Designing a nanobody against a DUF2267 protein

A tryptophan on a helix marks this binding site, with arginines and glutamates nearby. It belongs to the target, a DUF2267 domain-containing protein from Pseudonocardiaceae. All structures and outcomes here are model predictions, untested by experiment.

Target sequence: MDYHQFVDEVAERADVSREQAEALTRATLWTLGERITGGEARHIAGQLPVELQTRLIAAEEEAEGFSLDEFIRRTAERAGVDRGTADIGTAAVFATLRDTISGDDVRHMMSQLPLEFREVAPGPRLSDVRVTGGDLP

Starting nanobody: QVQLQESGGGLVQPGGSLRLSCAASGSLSSFKLVGWYRQPPGKQREWVATIFKSGRILYADSVKGRFAISRDNAKNTVYLQMNDLKPEDTAVYYCNAADPNGDSWGQGTQVTVSS

The predicted pose of the binder on its target:
């Protein structure tokens, strides 16, 4: 998958402009590089279009241990989008990444992430869930 | 957005040396990393070397021991010293500067290693 195809797939999955998909892709991959080990990040980078490899080559050797909530917060800030868009965009980037890298490397990457990352998918915002959680459907 | 300008490319014989320069229109010290990439004829662009803001350095295996990346913050410039050049080092060489928000790329400089 080349850079253009990767970004187009993210834009389609997240239902955002190409410009926002580029920003979400760059921000999500940079934030992923902070959350996984540097060795794993560079291994994944070798399977990406070169325009995106810099995002993961930036990873430090030791991973940070932040939550999915913090992941999405960092992504929103870096992409210049609201949190809801970052939530959907993060899911879209992870899905596109899964289509791009080997199944073994998807499994290795996910093994470094908390279980909450395995349930990353397009869905309602957390604020929407809290509003309806105490009320009738 | 920072603009990057590569220079120092050219034609060189095998075993020769070249020094590439990457001058920035803005402060390079604000970027987490600056690096060099190359695109050999008919191939995809590939990573060569990176220098982090912290001073840490990484090299691709194919260039370790032959290439040296350095930077001069006062001149706002990053260098790639290329020694013991081989025909397979023939490529367009690109400078990149990156931070959490995005990347800046140069236009590239041609290096040709030929008899």
């Amino acid at each position: 998958m080349d850079y253009h195809q990767f970004v187009d797939e993210v834009a389609e999955r997240a239902d955002v402009s190409r410009e926002q998909a580029e920003a979400l892709t760059r921000a999500t991959l940079w934030t992923l590089g902070e959350r996984i080990t540097g060795g794993e990040a560079r291994h994944i980078a070798g399977q990406l279009p070169v325009e995106l490899q810099t995002r993961l080559i930036a990873a430090e050797e030791e991973a940070e241990g932040f939550s999915l909530d913090e992941f999405i917060r960092r992504t929103a800030e870096r992409a210049g989008v609201d949190r809801g868009t970052a939530d959907i965009g993060t899911a879209a980037v992870f899905a596109t990444l899964r289509d791009t890298i080997s199944g073994d490397d998807v499994r290795h990457m996910m093994s470094q992430l908390p279980l909450e990352f395995r349930e990353v998918a397009p869905g309602p915002r957390l604020s929407d869930v809290r509003v309806t959680g105490g009320d009738l459907p | 957005q920072v603009q990057l300008q590569e220079s120092g490319g050219g034609l060189v014989q095998p075993g020769g040396s070249l020094r590439l320069s990457c001058a920035a229109s803005g402060s390079l010290s604000s970027f987490k990393l600056v690096g060099w990439y190359r695109q050999p004829p008919g191939k995809q662009r590939e990573w060569v070397a990176t220098i982090f803001k912290s001073g840490r350095i990484l090299y691709a295996d194919s260039v370790k021991g032959r290439f040296a990346i350095s930077r001069d913050n006062a001149k706002n410039t990053v260098y790639l010293q290329m020694n013991d050049l081989k025909p397979e080092d023939t490529a367009v060489y690109y400078c990149n500067a990156a931070d959490p928000n995005g990347d800046s790329w140069g236009q590239g400089t041609q290096v040709t290693v030929s008899s």

Numbering is sequential along each chain rather than following an antibody scheme. Every edit is to the binder, and each mutant is compared with the baseline, the best design so far.

Problem: Binder Lys32 touches target Trp30, Ala58 and Glu60, and Leu33 touches target Trp30, Ile57 and Ala58. In CDR3, Asn101 makes little contact, while Asp103 bonds to target Thr54 and Arg55. Would you expect Lys32→Asp, Leu33→Ala, Asn101→Tyr and Asp103→Glu together to destabilise the complex?

Solution: No, the complex is predicted to be stabilised, and this mutant becomes the baseline. Tyr101 hydrogen-bonds to target Glu77 and lies against Arg78. The longer Glu103 keeps target Thr54 and pairs with Arg26 instead of Arg55. Both CDR1 positions shed contacts. No single edit can be credited.

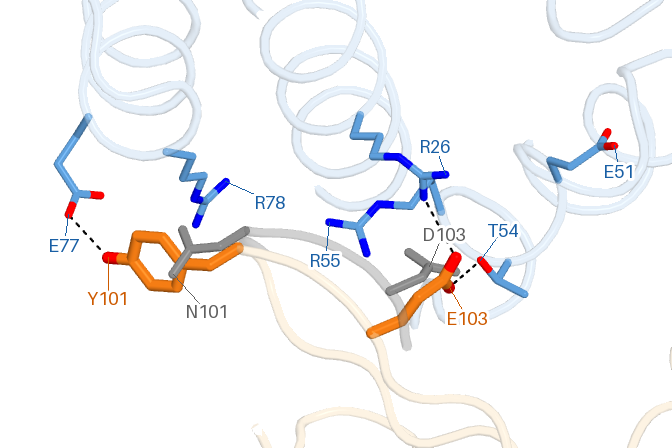
Asp103→Glu and Asn101→Tyr near target Arg26, Thr54, Glu77 and Arg78, with old side chains gray, new ones orange and target residues blue. In every panel, a dashed line is a polar contact in that particular model; a bond that most other predictions lack is treated as absent in the text.

Problem: Binder Ser54 bonds to target Glu60, and Tyr101 to target Glu77. The backbones of Pro100 and Gly102 bond to target Arg55. Would Ser54→Arg, Pro100→Phe, Tyr101→Phe and Gly102→Trp tighten or loosen the grip?

Solution: Loosen it greatly, the prediction says, leaving no reliable bound arrangement. The added bulk may crowd CDR3, though the edits cannot be separated.

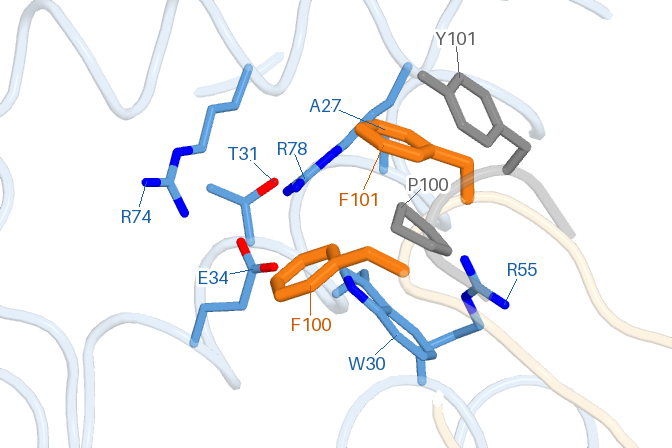
Pro100→Phe and Tyr101→Phe, overlaid on the baseline pose, near target Trp30, Arg55 and Arg78.

Problem: Binder Gly102 hydrogen-bonds through its backbone to target Arg55. Does Gly102→Ile alone tend to improve or spoil binding?

Solution: It spoils predicted binding. Ile102 loses the bond and only grazes that arginine. Glycine probably permits a close approach or backbone turn that a branched residue resists.

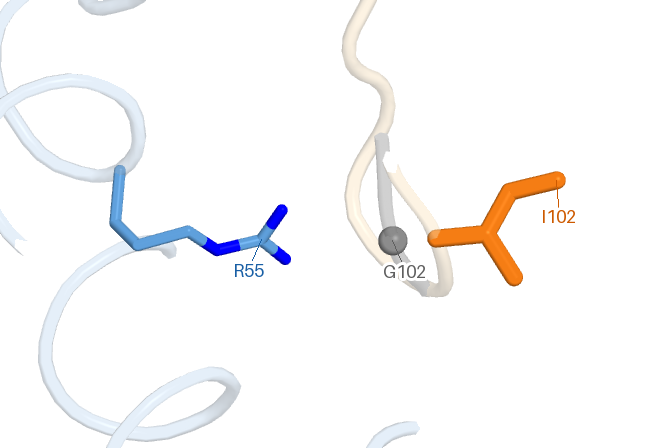
Gly102→Ile beside target Arg55.

Problem: Binder Pro100 rests against target Trp30 and Arg78, its backbone bonded to Arg55. What is the net effect of Pro100→Trp?

Solution: A large loss in predicted binding, with no dependable placement of the nanobody. Proline's compact ring likely both fits this space and shapes the loop.

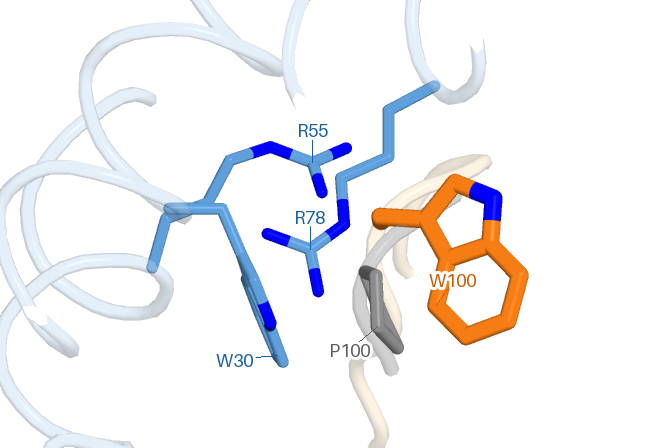
Pro100→Trp among target Trp30, Arg55 and Arg78.

Problem: In CDR2, binder Phe52 lies along target Ala58, Ala59 and Glu60. Is Phe52→Arg worth pursuing?

Solution: Yes, it is predicted to bind better and becomes the baseline. Arg52 forms a salt bridge with target Glu60 and a hydrogen bond to the Ala58 backbone. This acidic loop seems to suit a side chain that combines packing with positive charge.

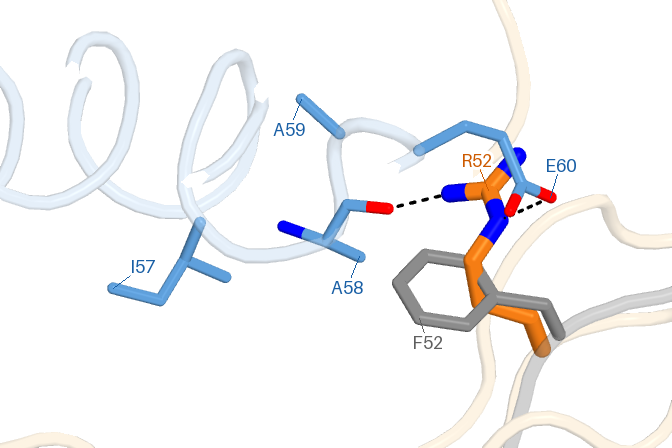
Phe52→Arg beside target Ala58, Ala59 and Glu60.

Problem: Binder Ala98 in CDR3 touches target Trp30. Would you expect Ala98→Leu to destabilise the complex?

Solution: Yes, the modelled complex is less stable. Leucine additionally reaches target Thr54 and Arg55, but binder Tyr37 loses target Val50 and binder Arg52 stops resting on target Ala58. The larger side chain may wedge the surfaces apart.

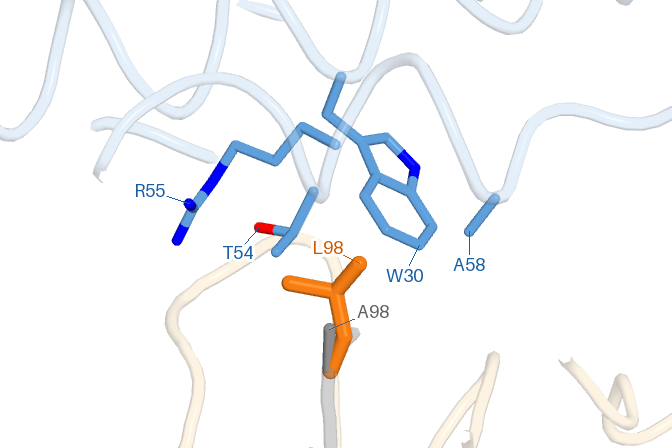
Ala98→Leu near target Trp30, Thr54 and Arg55.

Problem: Binder Arg52 holds target Ala58 and Glu60, Asp99 and Gly102 bond to target Arg55, and Tyr101 meets target Glu77 and Arg78. Would Arg52→Lys, Asp99→Glu, Tyr101→Ser and Gly102→Asn tighten or loosen the grip?

Solution: The modelled grip loosens. Lys52 and Glu99 preserve their bonds, but Ser101 trades the tyrosine's contacts for a bond to the backbone of target Arg78. Asn102 loses its bond to target Arg55, as isoleucine did, which may contribute.

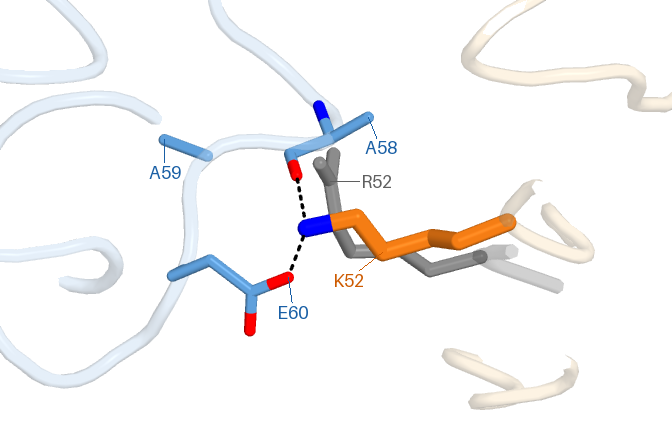
Arg52→Lys beside target Ala58, Ala59 and Glu60.

Problem: Return to binder Ala98, against target Trp30. Does Ala98→Val tend to improve or spoil binding?

Solution: Neither, by prediction, so alanine stays. Valine keeps the same contact, while binder Thr50 gains target Ile57 and binder Arg52 pairs with target Glu61. There appears to be room for valine, though not comfortably for leucine.

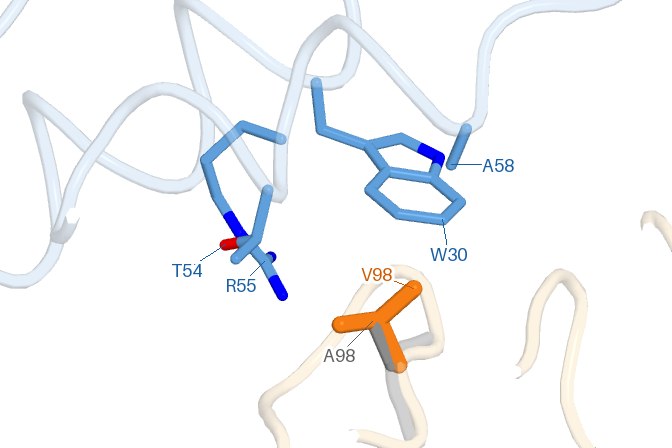
Ala98→Val near target Trp30, Thr54 and Arg55.

Problem: Binder Tyr101 hydrogen-bonds to target Glu77 and leans on Arg78. What is the net effect of Tyr101→Gln?

Solution: A net loss in predicted binding. Glutamine makes neither contact. Tyrosine probably works by offering a flat ring to the arginine while carrying its hydroxyl out to the glutamate.

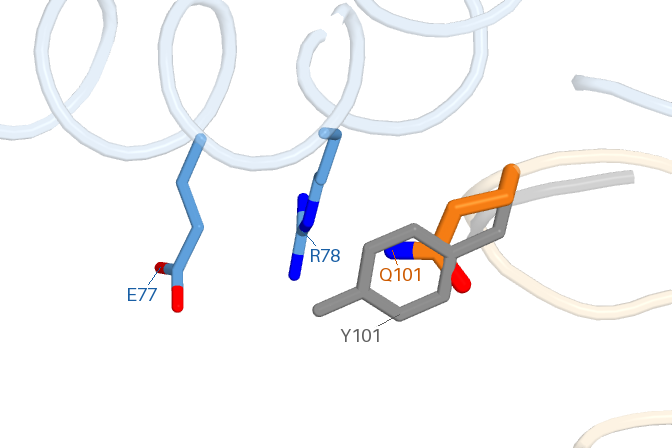
Tyr101→Gln near target Glu77 and Arg78.

Problem: Binder Asp99 contacts target Arg55 through its backbone. Is Asp99→Gly worth pursuing?

Solution: No, it is expected to bind worse. Its own bond survives, but the one from binder Gly102 to that arginine disappears. Added flexibility may unsettle the loop, so a side chain can matter without touching the target.

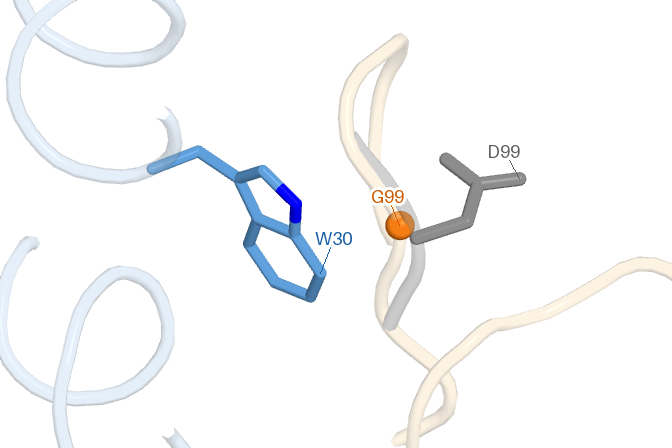
Asp99→Gly near target Trp30.

Problem: With Arg52 now in the baseline, binder Pro100 still meets target Trp30, Arg55 and Arg78. Would you expect Pro100→Trp to destabilise this complex?

Solution: Yes, severely, in the prediction. Again no credible bound structure emerges, suggesting that the gain in CDR2 cannot offset a poor fit in CDR3.

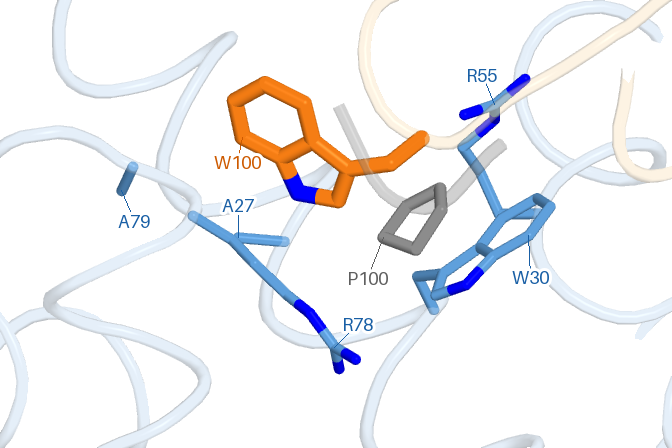
Pro100→Trp near target Ala27, Trp30, Arg55 and Arg78.

Problem: Binder Thr50 in CDR2 sits against target Ala58. Would Thr50→Glu tighten or loosen the grip?

Solution: The predicted grip loosens sharply. Glutamate scarcely reaches the alanine, binder Arg52 loses its salt bridge to target Glu60, and binder Tyr37 loses target Val50. An unpaired charge is probably costly beside this nonpolar patch.

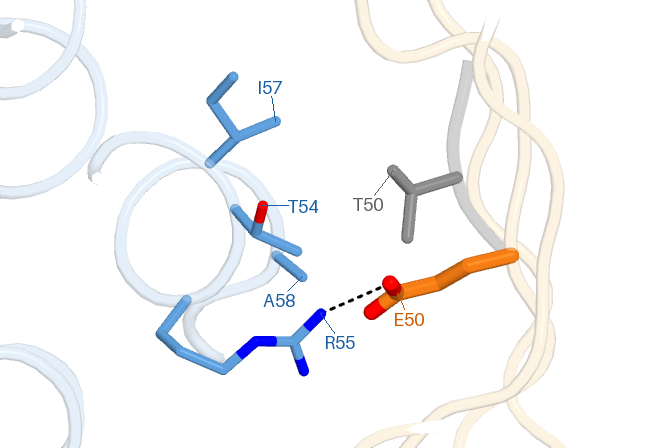
Thr50→Glu near target Ile57 and Ala58.

Problem: Binder Arg52 pairs with target Glu60, Pro100 and Tyr101 flank target Arg78, and Glu103 bonds to target Thr54. Do Arg52→Lys, Pro100→Met, Tyr101→His and Glu103→Ala together improve or spoil binding?

Solution: They badly spoil predicted binding, and the nanobody finds no convincing position. Losing the proline is a plausible cause, since every mutant lacking it behaves this way, but the other edits may share the blame.

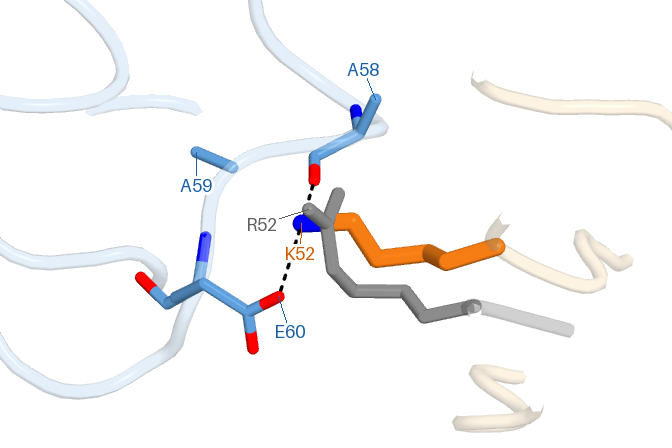
Arg52→Lys near target Ala58, Ala59 and Glu60.

Problem: Binder Asp32 in CDR1 touches target Trp30. What is the net effect of Asp32→Asn?

Solution: No net effect is predicted, and aspartate stays. Asparagine makes the same contact, so the negative charge seems dispensable.

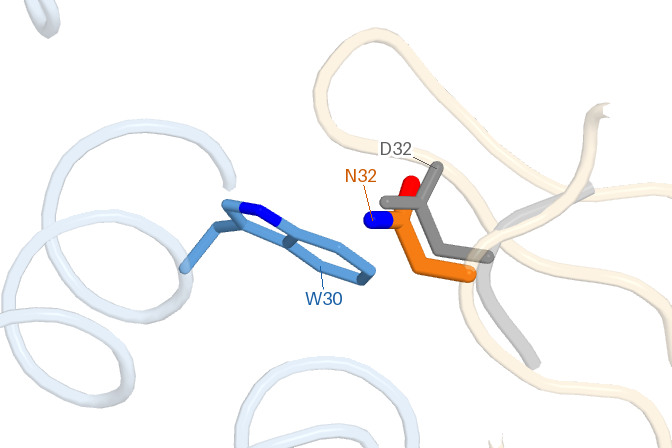
Asp32→Asn beside target Trp30.

Problem: Binder Leu58 in CDR2 rests on target Arg42 and Ala58. Is Leu58→Ala worth pursuing?

Solution: No, its computed binding is weaker. The short side chain hardly reaches target Arg42, binder Arg52 loses its salt bridge to target Glu60, and binder Glu103 stops packing against target Thr54. Leucine may brace this edge of the interface.

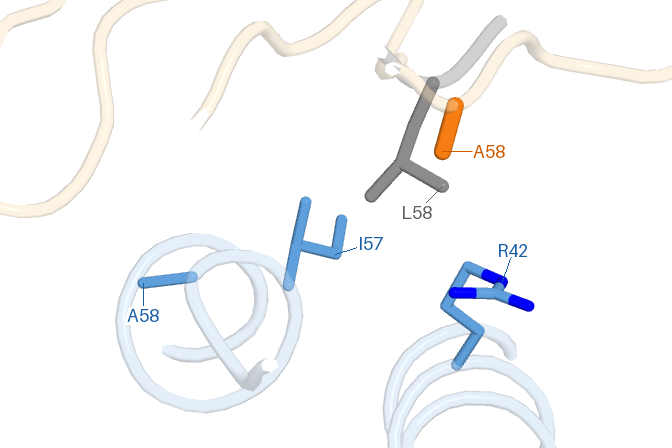
Leu58→Ala near target Arg42, Ile57 and Ala58.

Problem: Binder Arg56 in CDR2 forms salt bridges with target Glu60 and Glu61 and bonds to the Ala59 backbone. Would you expect Arg56→Ser to destabilise the complex?

Solution: No, the modelled complex is more stable, and this becomes the baseline. Serine makes almost no contact. Binder Arg52 switches its salt bridge from target Glu60 to Glu61, and binder Thr50 meets target Ile57. Perhaps the neighbouring arginines were competing for the same acidic loop, though the contacts alone do not explain the gain.

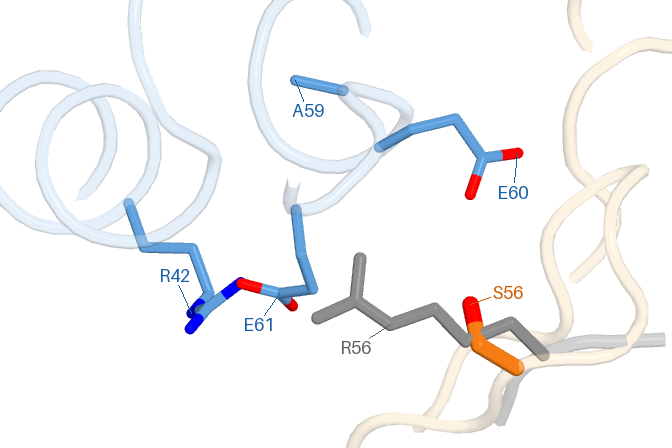
Arg56→Ser near target Ala59, Glu60 and Glu61.

Problem: Binder Asn96, at the base of CDR3, only brushes target Thr54. Would Asn96→Arg tighten or loosen the grip?

Solution: Loosen it markedly, according to the prediction. Arginine bonds to target Thr54 and the Glu51 backbone, but framework Tyr37 and Arg45 lose their packing against target Thr54 and Val50, respectively. The long side chain probably displaces more than its new bonds repay.

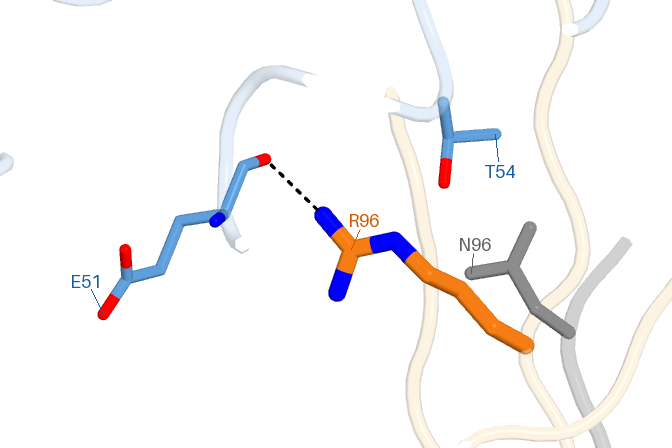
Asn96→Arg near target Glu51 and Thr54.

Problem: Binder Asp32 still touches target Trp30. Does Asp32→Gly tend to improve or spoil binding?

Solution: It seems to do neither in the model, so the baseline stands. Glycine all but gives up the contact, suggesting that this side chain contributes little.

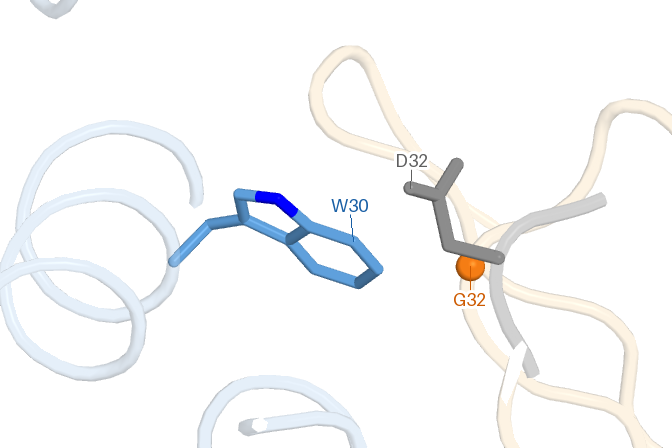
Asp32→Gly beside target Trp30.

The best design carries Lys32→Asp, Leu33→Ala, Phe52→Arg, Arg56→Ser, Asn101→Tyr and Asp103→Glu. It is predicted to bind far better than the starting nanobody, with a confidently modelled interface.

Final sequence: QVQLQESGGGLVQPGGSLRLSCAASGSLSSFDAVGWYRQPPGKQREWVATIRKSGSILYADSVKGRFAISRDNAKNTVYLQMNDLKPEDTAVYYCNAADPYGESWGQGTQVTVSS

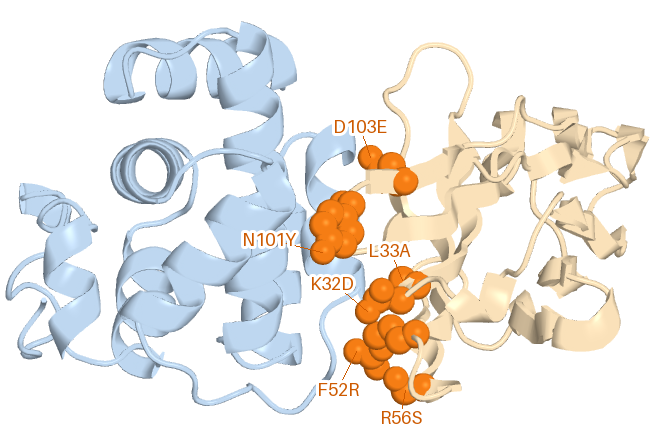
The whole final complex, target pale blue and binder pale orange, with side chains that differ from the start as orange spheres.

The predictions favor a compact CDR3 against target Trp30, Arg55 and Arg78. In the binder, that means alanine or valine at 98, aspartate rather than glycine at 99, proline at 100 and glycine at 102, with tyrosine at 101 reaching target Glu77. Binder Glu103 links target Arg26 and Thr54, though its contribution is never isolated.

In CDR2, they favor arginine at 52 facing the target's acidic loop, a small serine at 56, and leucine at 58 against target Arg42. Framework Tyr37, Arg45, Trp47 and Trp105 cover target Val50, Thr54 and Ile57, while binder position 32 is tolerant. They disfavor glutamate at binder position 50 and bulky replacements at 96, 98, 100 and 102, even where those add contacts.